# Antibody recognition of a predicted CoA-binding protein

The target was a predicted CoA-binding protein from Clostridiaceae, possibly a single domain of it.

Target sequence: MEAKDFLKYKNWVVAGDVLNEMKYAGRIYQKLNRRGYHVAGLHPKEENPSVFKSFQDLEGEDVKYEVLNLVINPTRGLEIVQDAEAYGIKMVLAQPGARSYEIQDFCVKHGMEYVEGCTLVELSY

The site combined helix and strand residues with extensive loops, one of them rich in acidic side chains. The binder was an antibody Fv, whose residues are marked VH or VL and numbered sequentially along each chain.

Starting design: VH: QVQLVQSGAEVKKPGASVKVSCKASGYTFTDYNMNWVRQAPGQGLEWMGEIRPKDGKTYYDEKFQGRVTMTRDTSISTAYMELSRLRSDDTAVYYCARFVVGIEEGEAYWGQGTTVTVSS VL: DIQMTQSPSFLSASVGDRVTITCRASQSVLDRLAWYQQKPEKAPKRLIYKNIPDGSGVPSRFSGSGSGTEFTLTISSLQPEDFATYYCQQRGRSTYTFGQGTKLEIK

Here is the predicted structure of the unmutated complex.
Amino acid sequence: MEAKDFLKYKNWVVAGDVLNEMKYAGRIYQKLNRRGYHVAGLHPKEENPSVFKSFQDLEGEDVKYEVLNLVINPTRGLEIVQDAEAYGIKMVLAQPGARSYEIQDFCVKHGMEYVEGCTLVELSY
Amino acid sequence: QVQLVQSGAEVKKPGASVKVSCKASGYTFTDYNMNWVRQAPGQGLEWMGEIRPKDGKTYYDEKFQGRVTMTRDTSISTAYMELSRLRSDDTAVYYCARFVVGIEEGEAYWGQGTTVTVSS
Amino acid sequence: DIQMTQSPSFLSASVGDRVTITCRASQSVLDRLAWYQQKPEKAPKRLIYKNIPDGSGVPSRFSGSGSGTEFTLTISSLQPEDFATYYCQQRGRSTYTFGQGTKLEIK
Repeated sequence: MEAKDFLKYKNWVVAGDVLNEMKYAGRIYQKLNRRGYHVAGLHPKEENPSVFKSFQDLEGEDVKYEVLNLVINPTRGLEIVQDAEAYGIKMVLAQPGARSYEIQDFCVKHGMEYVEGCTLVELSY
Repeated sequence: QVQLVQSGAEVKKPGASVKVSCKASGYTFTDYNMNWVRQAPGQGLEWMGEIRPKDGKTYYDEKFQGRVTMTRDTSISTAYMELSRLRSDDTAVYYCARFVVGIEEGEAYWGQGTTVTVSS
Repeated sequence: DIQMTQSPSFLSASVGDRVTITCRASQSVLDRLAWYQQKPEKAPKRLIYKNIPDGSGVPSRFSGSGSGTEFTLTISSLQPEDFATYYCQQRGRSTYTFGQGTKLEIK
């Protein structure tokens, strides 16, 4: 699958600093939301209750999230992808700066689609 | 056609408990959380908590923690809210509601409301 | 917890007017905000979630805007049936909160 193919799925998690509208995570969150996607923000250190800390928190939602968009450093990203696998995420889109061979290898070993792309670029069409 | 049908009006004395039921139809009961919201006469809407019917997990507003118990019976697609140690300021209309957050649904559904009157 | 404050608490306007109601959050709720309409003696009806109208039954004159801490419900041309109380609601991971409401009276 390519990054554009992930846009067919409407329930997304953006992992990153989604409250900062000047950063890519914030910009991606806003644009996905405006384009009619159901978007949750995820960051393990965020105390604002509008952002989820883990996939365990997301299980309280009555929406099954499908796509994980990584917009966070690869060390935190790996931990998040491991939790995403347990939750049942099958699609991981890694932004520049969120990519690593460890994340890619984990996804491949666990039957998850790993794609390197840019969500803002795919939404510009 | 989603429907949420609640139990009838109740009159209670202070210190008693009330248990309101909400029977769901027109959708798969275990796929959506059920919320409880109340409204005192002339006042605004107040969220009390929610229950996930799949496993019975609950989330309560801090104000009601310790007095509210939400349960469900999946065999009859029914959610319940019990409020104990009633006071006169618990007099309100109590609603069950299914808050839909998925993009394809786009709508929320509410029960008709249950009037609970607490008086001596 | 996140507090939601609406303004104004009461609004009186004429048929055909453009009206706006604002909702402010004590901290960011991102876009996870809903608008409800409640008529006397009736259960509330959700009009808008994340600035998107709920289903086909919401008249096009209703629109939502904003993100973060400040949100606006707009009725572009007020109709007699729009007499109601309007509530915003935030939906976070562990708590849900309604604003105190805005009662709209039609002159």

All structures and outcomes below were computed from models of the interface, not measured. Each design was compared with the template, the best design up to that point.

## 1. VL Ile52Arg

Scoring of VL Ile52Arg against the target placed it above the starting design in predicted binding. In CDR-L2, isoleucine had only grazed target Asn33 and Gly36, whereas arginine rested against Gly36, probably owing to its longer reach. VH Val101 also gained contact with target Asp62. This design became the template.

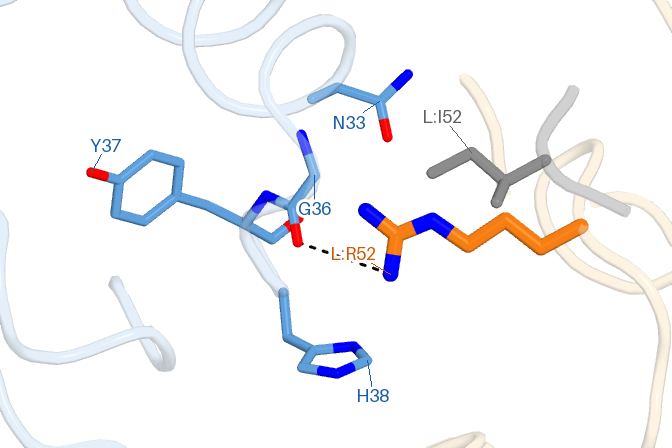
VL Ile52Arg is shown with the old side chain in gray, the new one in orange, and target Asn33, Gly36, Tyr37 and His38 in blue. Throughout, dashed lines are the polar contacts of just the one model drawn; only those that persist from model to model count as bonds in the text.

## 2. VL Arg93Asn

Per the model, VL Arg93Asn probably impaired recognition. The CDR-L3 arginine had hydrogen-bonded to the target backbone at Glu46, Asn48 and Val51 and lain against Pro49, Val51, Phe52 and Lys53, despite the lysine's like charge. Asparagine kept the main-chain bond to Pro49, touched Pro49 and Phe52, and added a hydrogen bond to target Asp57. That apparently could not replace the arginine's network, and the template was retained.

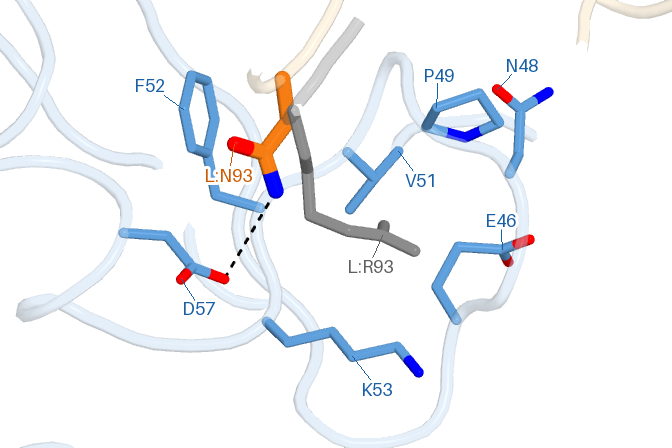
VL Arg93Asn is shown with target Glu46, Asn48, Pro49, Val51, Phe52 and Asp57.

## 3. VL Arg93Thr

For the binder carrying VL Arg93Thr, predicted association was strongly disfavored relative to the template. Threonine is presumably too short to reproduce the arginine's bonds to the target backbone, but the complex could not be modelled reliably, so its contacts remained unknown. Arginine stayed.

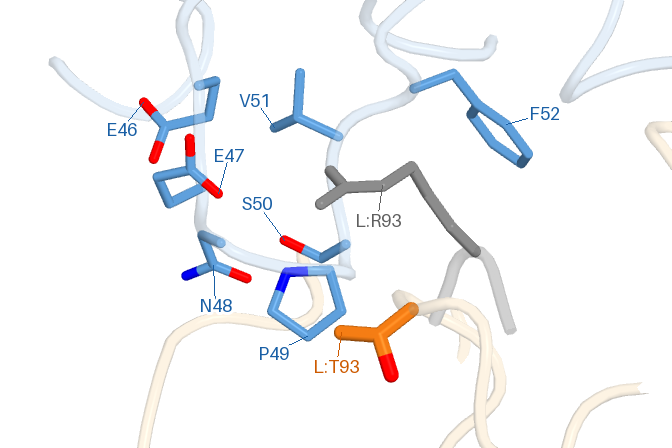
VL Arg93Thr is superimposed on the template's pose beside target Glu46 through Phe52.

## 4. VL Leu30Met

With VL Leu30Met, the computed interaction was essentially undisturbed. Both CDR-L1 side chains lay against target Val18, Leu19, Tyr29 and Ser50, suggesting that this largely nonpolar patch accepted either. Elsewhere, VL Arg91 gained a hydrogen bond to the target Gly60 backbone and VL Arg93 met target Asp57, while VL Arg52 lost its packing against target Gly36. Leucine was kept.

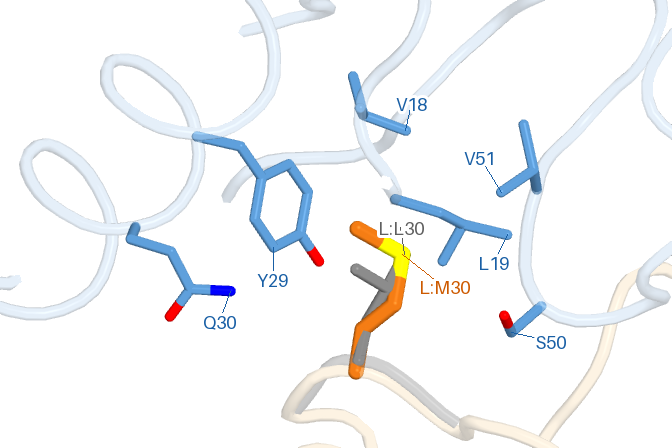
VL Leu30Met is shown with target Val18, Leu19, Tyr29 and Ser50.

## 5. VL Ser94Tyr

Scoring placed VL Ser94Tyr above the template in predicted binding. The CDR-L3 serine had made no persistent contact. Tyrosine both leaned on target Asp57 and hydrogen-bonded to it, its ring plausibly carrying a hydroxyl across a gap that serine could not span. VH Asn33 gained packing against target Asp62 as VH Tyr32 and Val101 lost theirs, and VL Arg52 no longer rested on target Gly36. The substitution was carried forward.

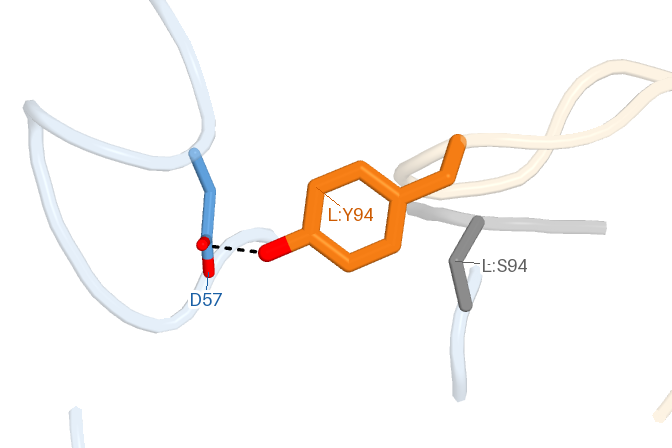
VL Ser94Tyr is shown with target Asp57.

## 6. VL Arg52Asn

According to the model, VL Arg52Asn probably impaired recognition severely. In the current template, the arginine donated a hydrogen bond to the backbone of target Asn33. Asparagine can also donate such bonds, but it made no lasting contact, suggesting that polarity without reach was insufficient. The template was unchanged.

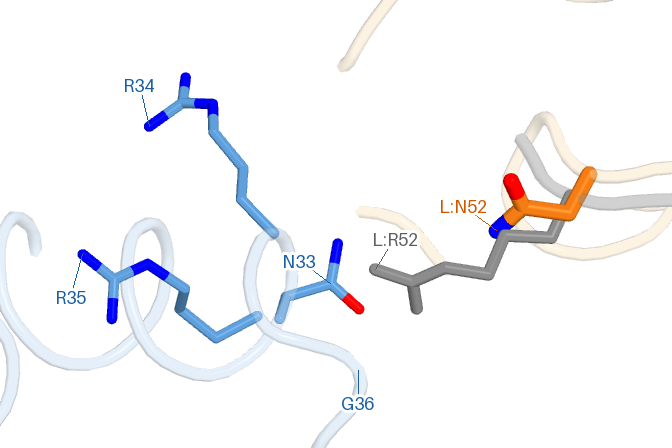
VL Arg52Asn is shown with target Asn33, Arg34, Arg35 and Gly36.

## 7. VL Arg93Val

For the binder carrying VL Arg93Val, modelled association was disfavored. Valine preserved the main-chain bond to target Pro49 and contact with Phe52, but its hydrocarbon side chain could not bond to the backbone of Glu46, Asn48 or Val51. VH Asn33 also lost packing against target Asp62. The contacts did not explain why valine fared less badly than the similarly shaped threonine. Arginine was retained.

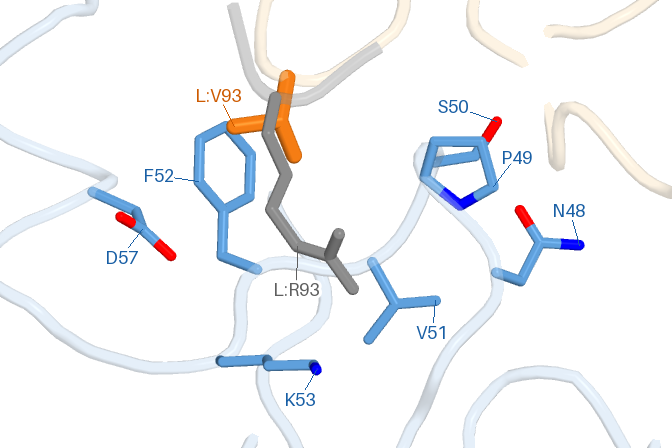
VL Arg93Val is shown with target Asn48 through Lys53 and Asp57.

## 8. VL Gly92Leu

Due to VL Gly92Leu, the predicted interaction was greatly undermined. The CDR-L3 glycine had only brushed target Pro49 and Phe52, and the leucine design yielded no trustworthy binding geometry. Added bulk may have crowded the interface or altered the loop beside VL Arg93, though neither could be confirmed. Glycine stayed.

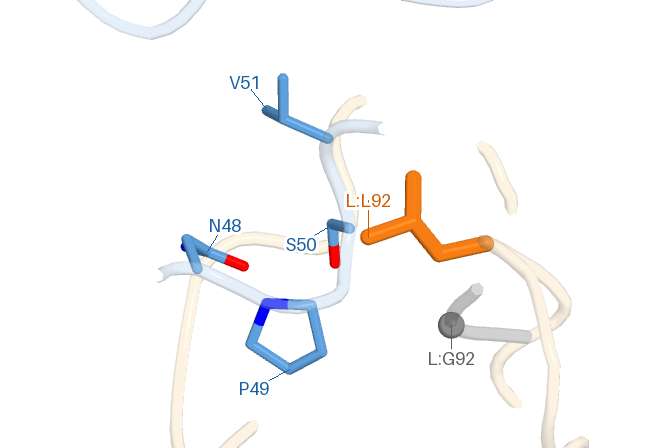
VL Gly92Leu is superimposed on the template's pose beside target Asn48, Pro49, Ser50 and Val51.

## 9. VH Val101Arg

Scoring of VH Val101Arg put its predicted binding below the template's. The CDR-H3 valine had sat against target Val63 while its backbone hydrogen-bonded to His38 and Asp62. Arginine gave up these contacts and merely skimmed Asp62. A compact fit seemed to matter more here than complementary charge, and valine was kept.

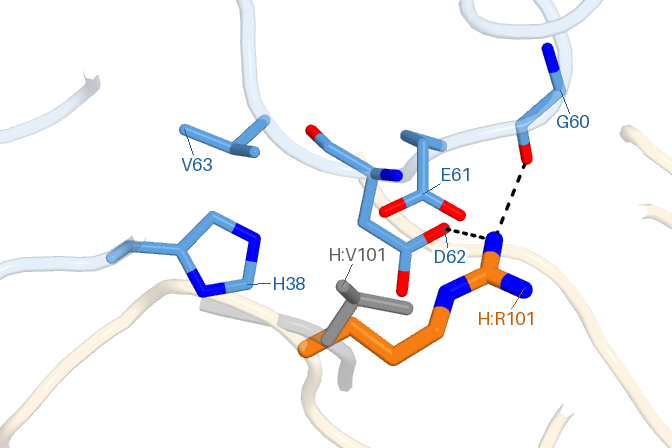
VH Val101Arg is shown with target His38 and Gly60 through Val63.

## 10. VL Arg52Ser

Per the model, VL Arg52Ser probably weakened recognition. Serine lost the bond to the target Asn33 backbone and formed nothing stable in its place, again consistent with a need for length. Packing between VH Asn33 and target Asp62 also disappeared. The substitution was set aside.

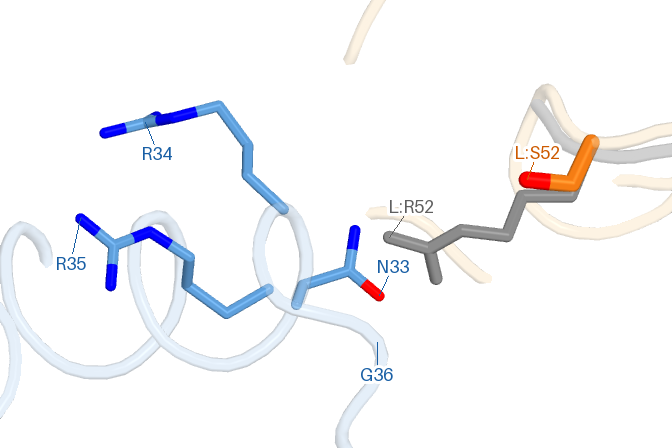
VL Arg52Ser is shown with target Asn33 through Gly36.

## 11. VL Arg52Ile

For the binder carrying VL Arg52Ile, a return to the starting residue, predicted association was strongly disfavored. Isoleucine has no side-chain donor for the target Asn33 backbone and held no steady contact. At target Asp62, VH Asn33 lost its hydrogen bond and packing while VH Tyr32 and Val101 regained contact, and VL Arg93 lost packing against target Val51. These wider shifts may have added to the penalty. The template stood.

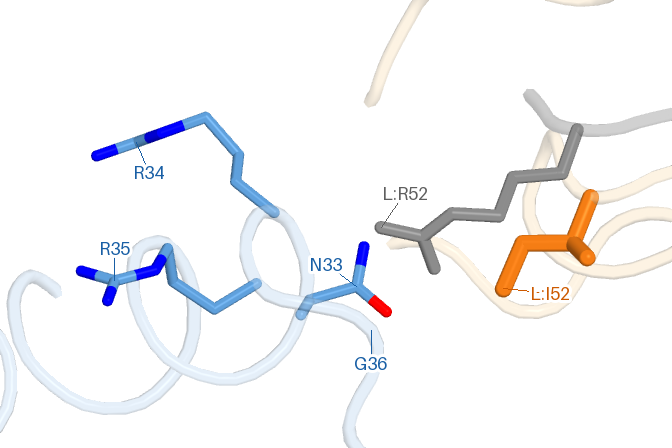
VL Arg52Ile is shown with target Asn33 through Gly36.

## 12. VL Arg32Val

Due to VL Arg32Val, the computed interaction was severely undermined. The CDR-L1 arginine had formed a salt bridge with target Glu61 and lain against Phe52, and the short, neutral valine did neither. Neighboring contacts shifted too: VL Val29 and Leu30 gained interactions around target Ser50 and Val51, while VL Ser28 lost its bond to Ser50 and VL Asp31 its packing against target Tyr29 and Asn33. Arginine, which probably helped seat the whole loop, was retained.

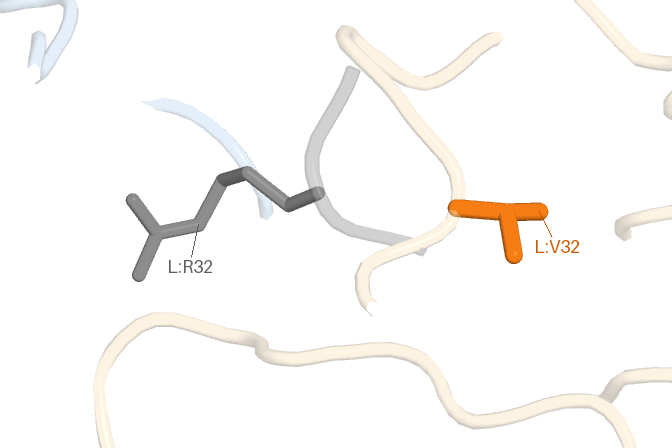
VL Arg32Val is shown with the template superimposed on the new pose and no target residue near enough to draw.

## 13. VL Gln27Met

Scoring placed VL Gln27Met below the template in predicted binding. Both CDR-L1 residues rested against target Asn48, so the local contacts did not explain the decline. Across the interface, VH Asn33 lost its backbone hydrogen bond and packing with target Asp62, which VH Tyr32 now touched. Glutamine was kept.

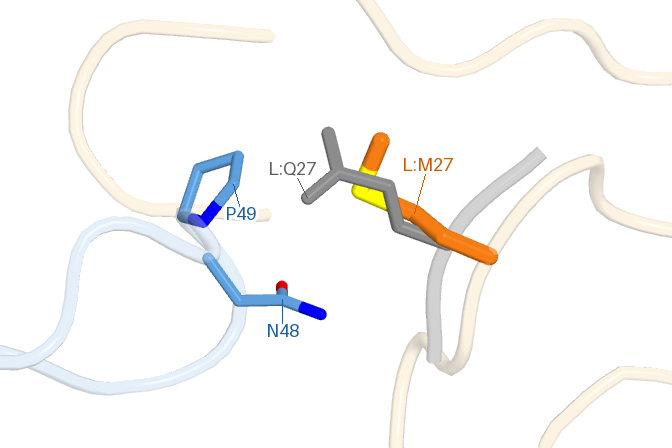
VL Gln27Met is shown with target Asn48 and Pro49.

## 14. VL Asp31Phe

In the model, VL Asp31Phe probably enhanced recognition. The CDR-L1 aspartate had touched and hydrogen-bonded to target Tyr29 and Asn33. Phenylalanine surrendered those bonds but covered more of the helix, spanning Tyr29, Gln30, Asn33 and Arg34. Even polar side chains offer carbon surfaces to a ring, and this broader packing, with no carboxylate to desolvate, may have accounted for the gain. Although VL Arg93 lost packing against target Val51, the design became the template.

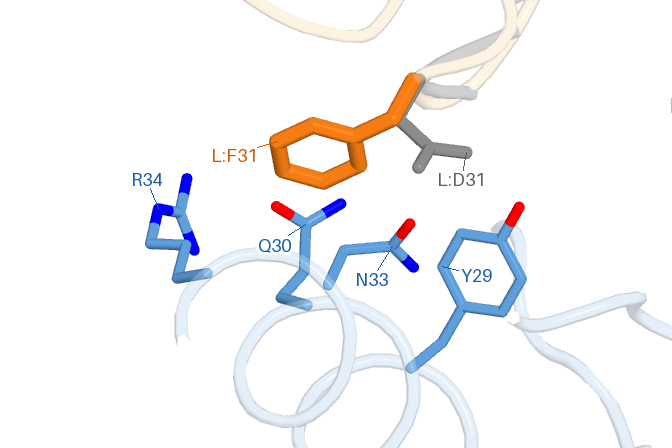
VL Asp31Phe is shown with target Tyr29, Gln30, Asn33 and Arg34.

## 15. VH Asn33His

For the binder carrying VH Asn33His, modelled association was disfavored. In CDR-H1, histidine preserved the hydrogen bond to the target Gly60 backbone but lost asparagine's packing and main-chain bond with Asp62. VL Tyr94 also lost packing against target Asp57. The larger ring probably fitted the acidic loop less well, and asparagine stayed.

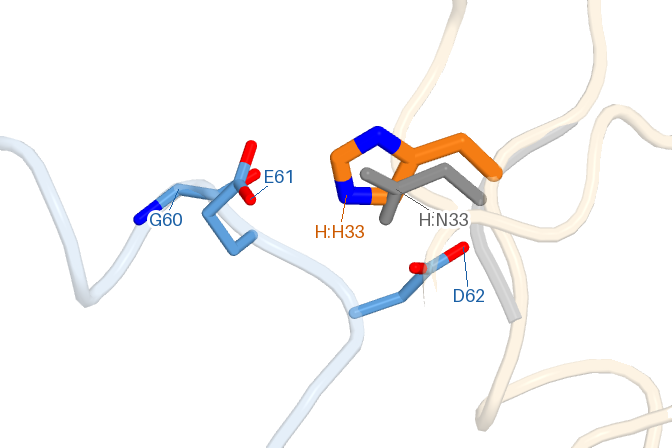
VH Asn33His is shown with target Gly60, Glu61 and Asp62.

## 16. VH Asp31Pro

VH Asp31Pro left the predicted interaction about as it was. Either CDR-H1 residue made only glancing contact with target Asp62, suggesting a peripheral position that contributed little. The substitution was not carried forward.

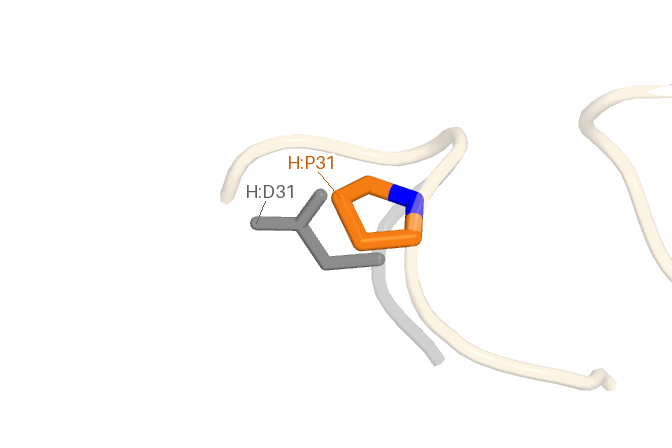
VH Asp31Pro is shown with no target residue near enough to draw.

## The final design and the target's preferences

Design 14, carrying VL Asp31Phe/Ile52Arg/Ser94Tyr, was the best overall and ranked far above the start in predicted binding, with a confidently modelled interface.

Final design: VH: QVQLVQSGAEVKKPGASVKVSCKASGYTFTDYNMNWVRQAPGQGLEWMGEIRPKDGKTYYDEKFQGRVTMTRDTSISTAYMELSRLRSDDTAVYYCARFVVGIEEGEAYWGQGTTVTVSS VL: DIQMTQSPSFLSASVGDRVTITCRASQSVLFRLAWYQQKPEKAPKRLIYKNRPDGSGVPSRFSGSGSGTEFTLTISSLQPEDFATYYCQQRGRYTYTFGQGTKLEIK

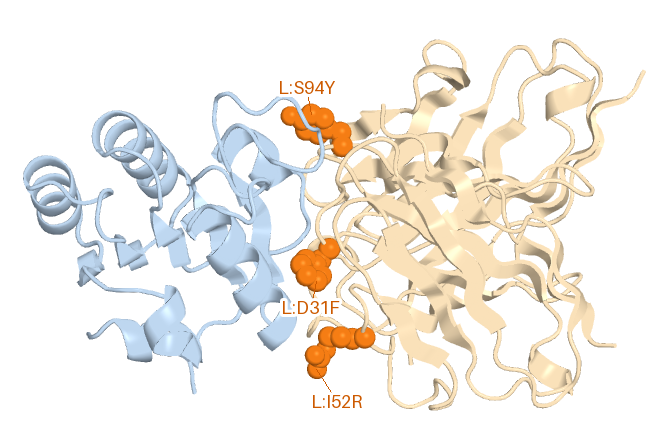
The final complex is shown with the target in pale blue, the binder in pale orange, and side chains that differ from the start as orange spheres.

The predictions favored arginine at three VL positions: 93 to bond with the target backbone at Glu46, Asn48 and Val51, 32 to pair with target Glu61, and 52 to reach toward target Asn33 and Gly36. The basis for the last was least certain, since its contacts varied and were not evident in the final model. Aromatic residues were preferred at VL 31, where phenylalanine covered the helix, and VL 94, where tyrosine reached target Asp57. VL 30 accepted either leucine or methionine against the nonpolar patch.

Along the target's acidic loop, the models favored the compact VH Asn33 and Val101. They weighed against enlarging these residues or VL Gly92, shortening any of the three arginines, or exchanging VL Gln27 for methionine. Positive charge beside the acidic loop appeared useful only where the side chain also fitted.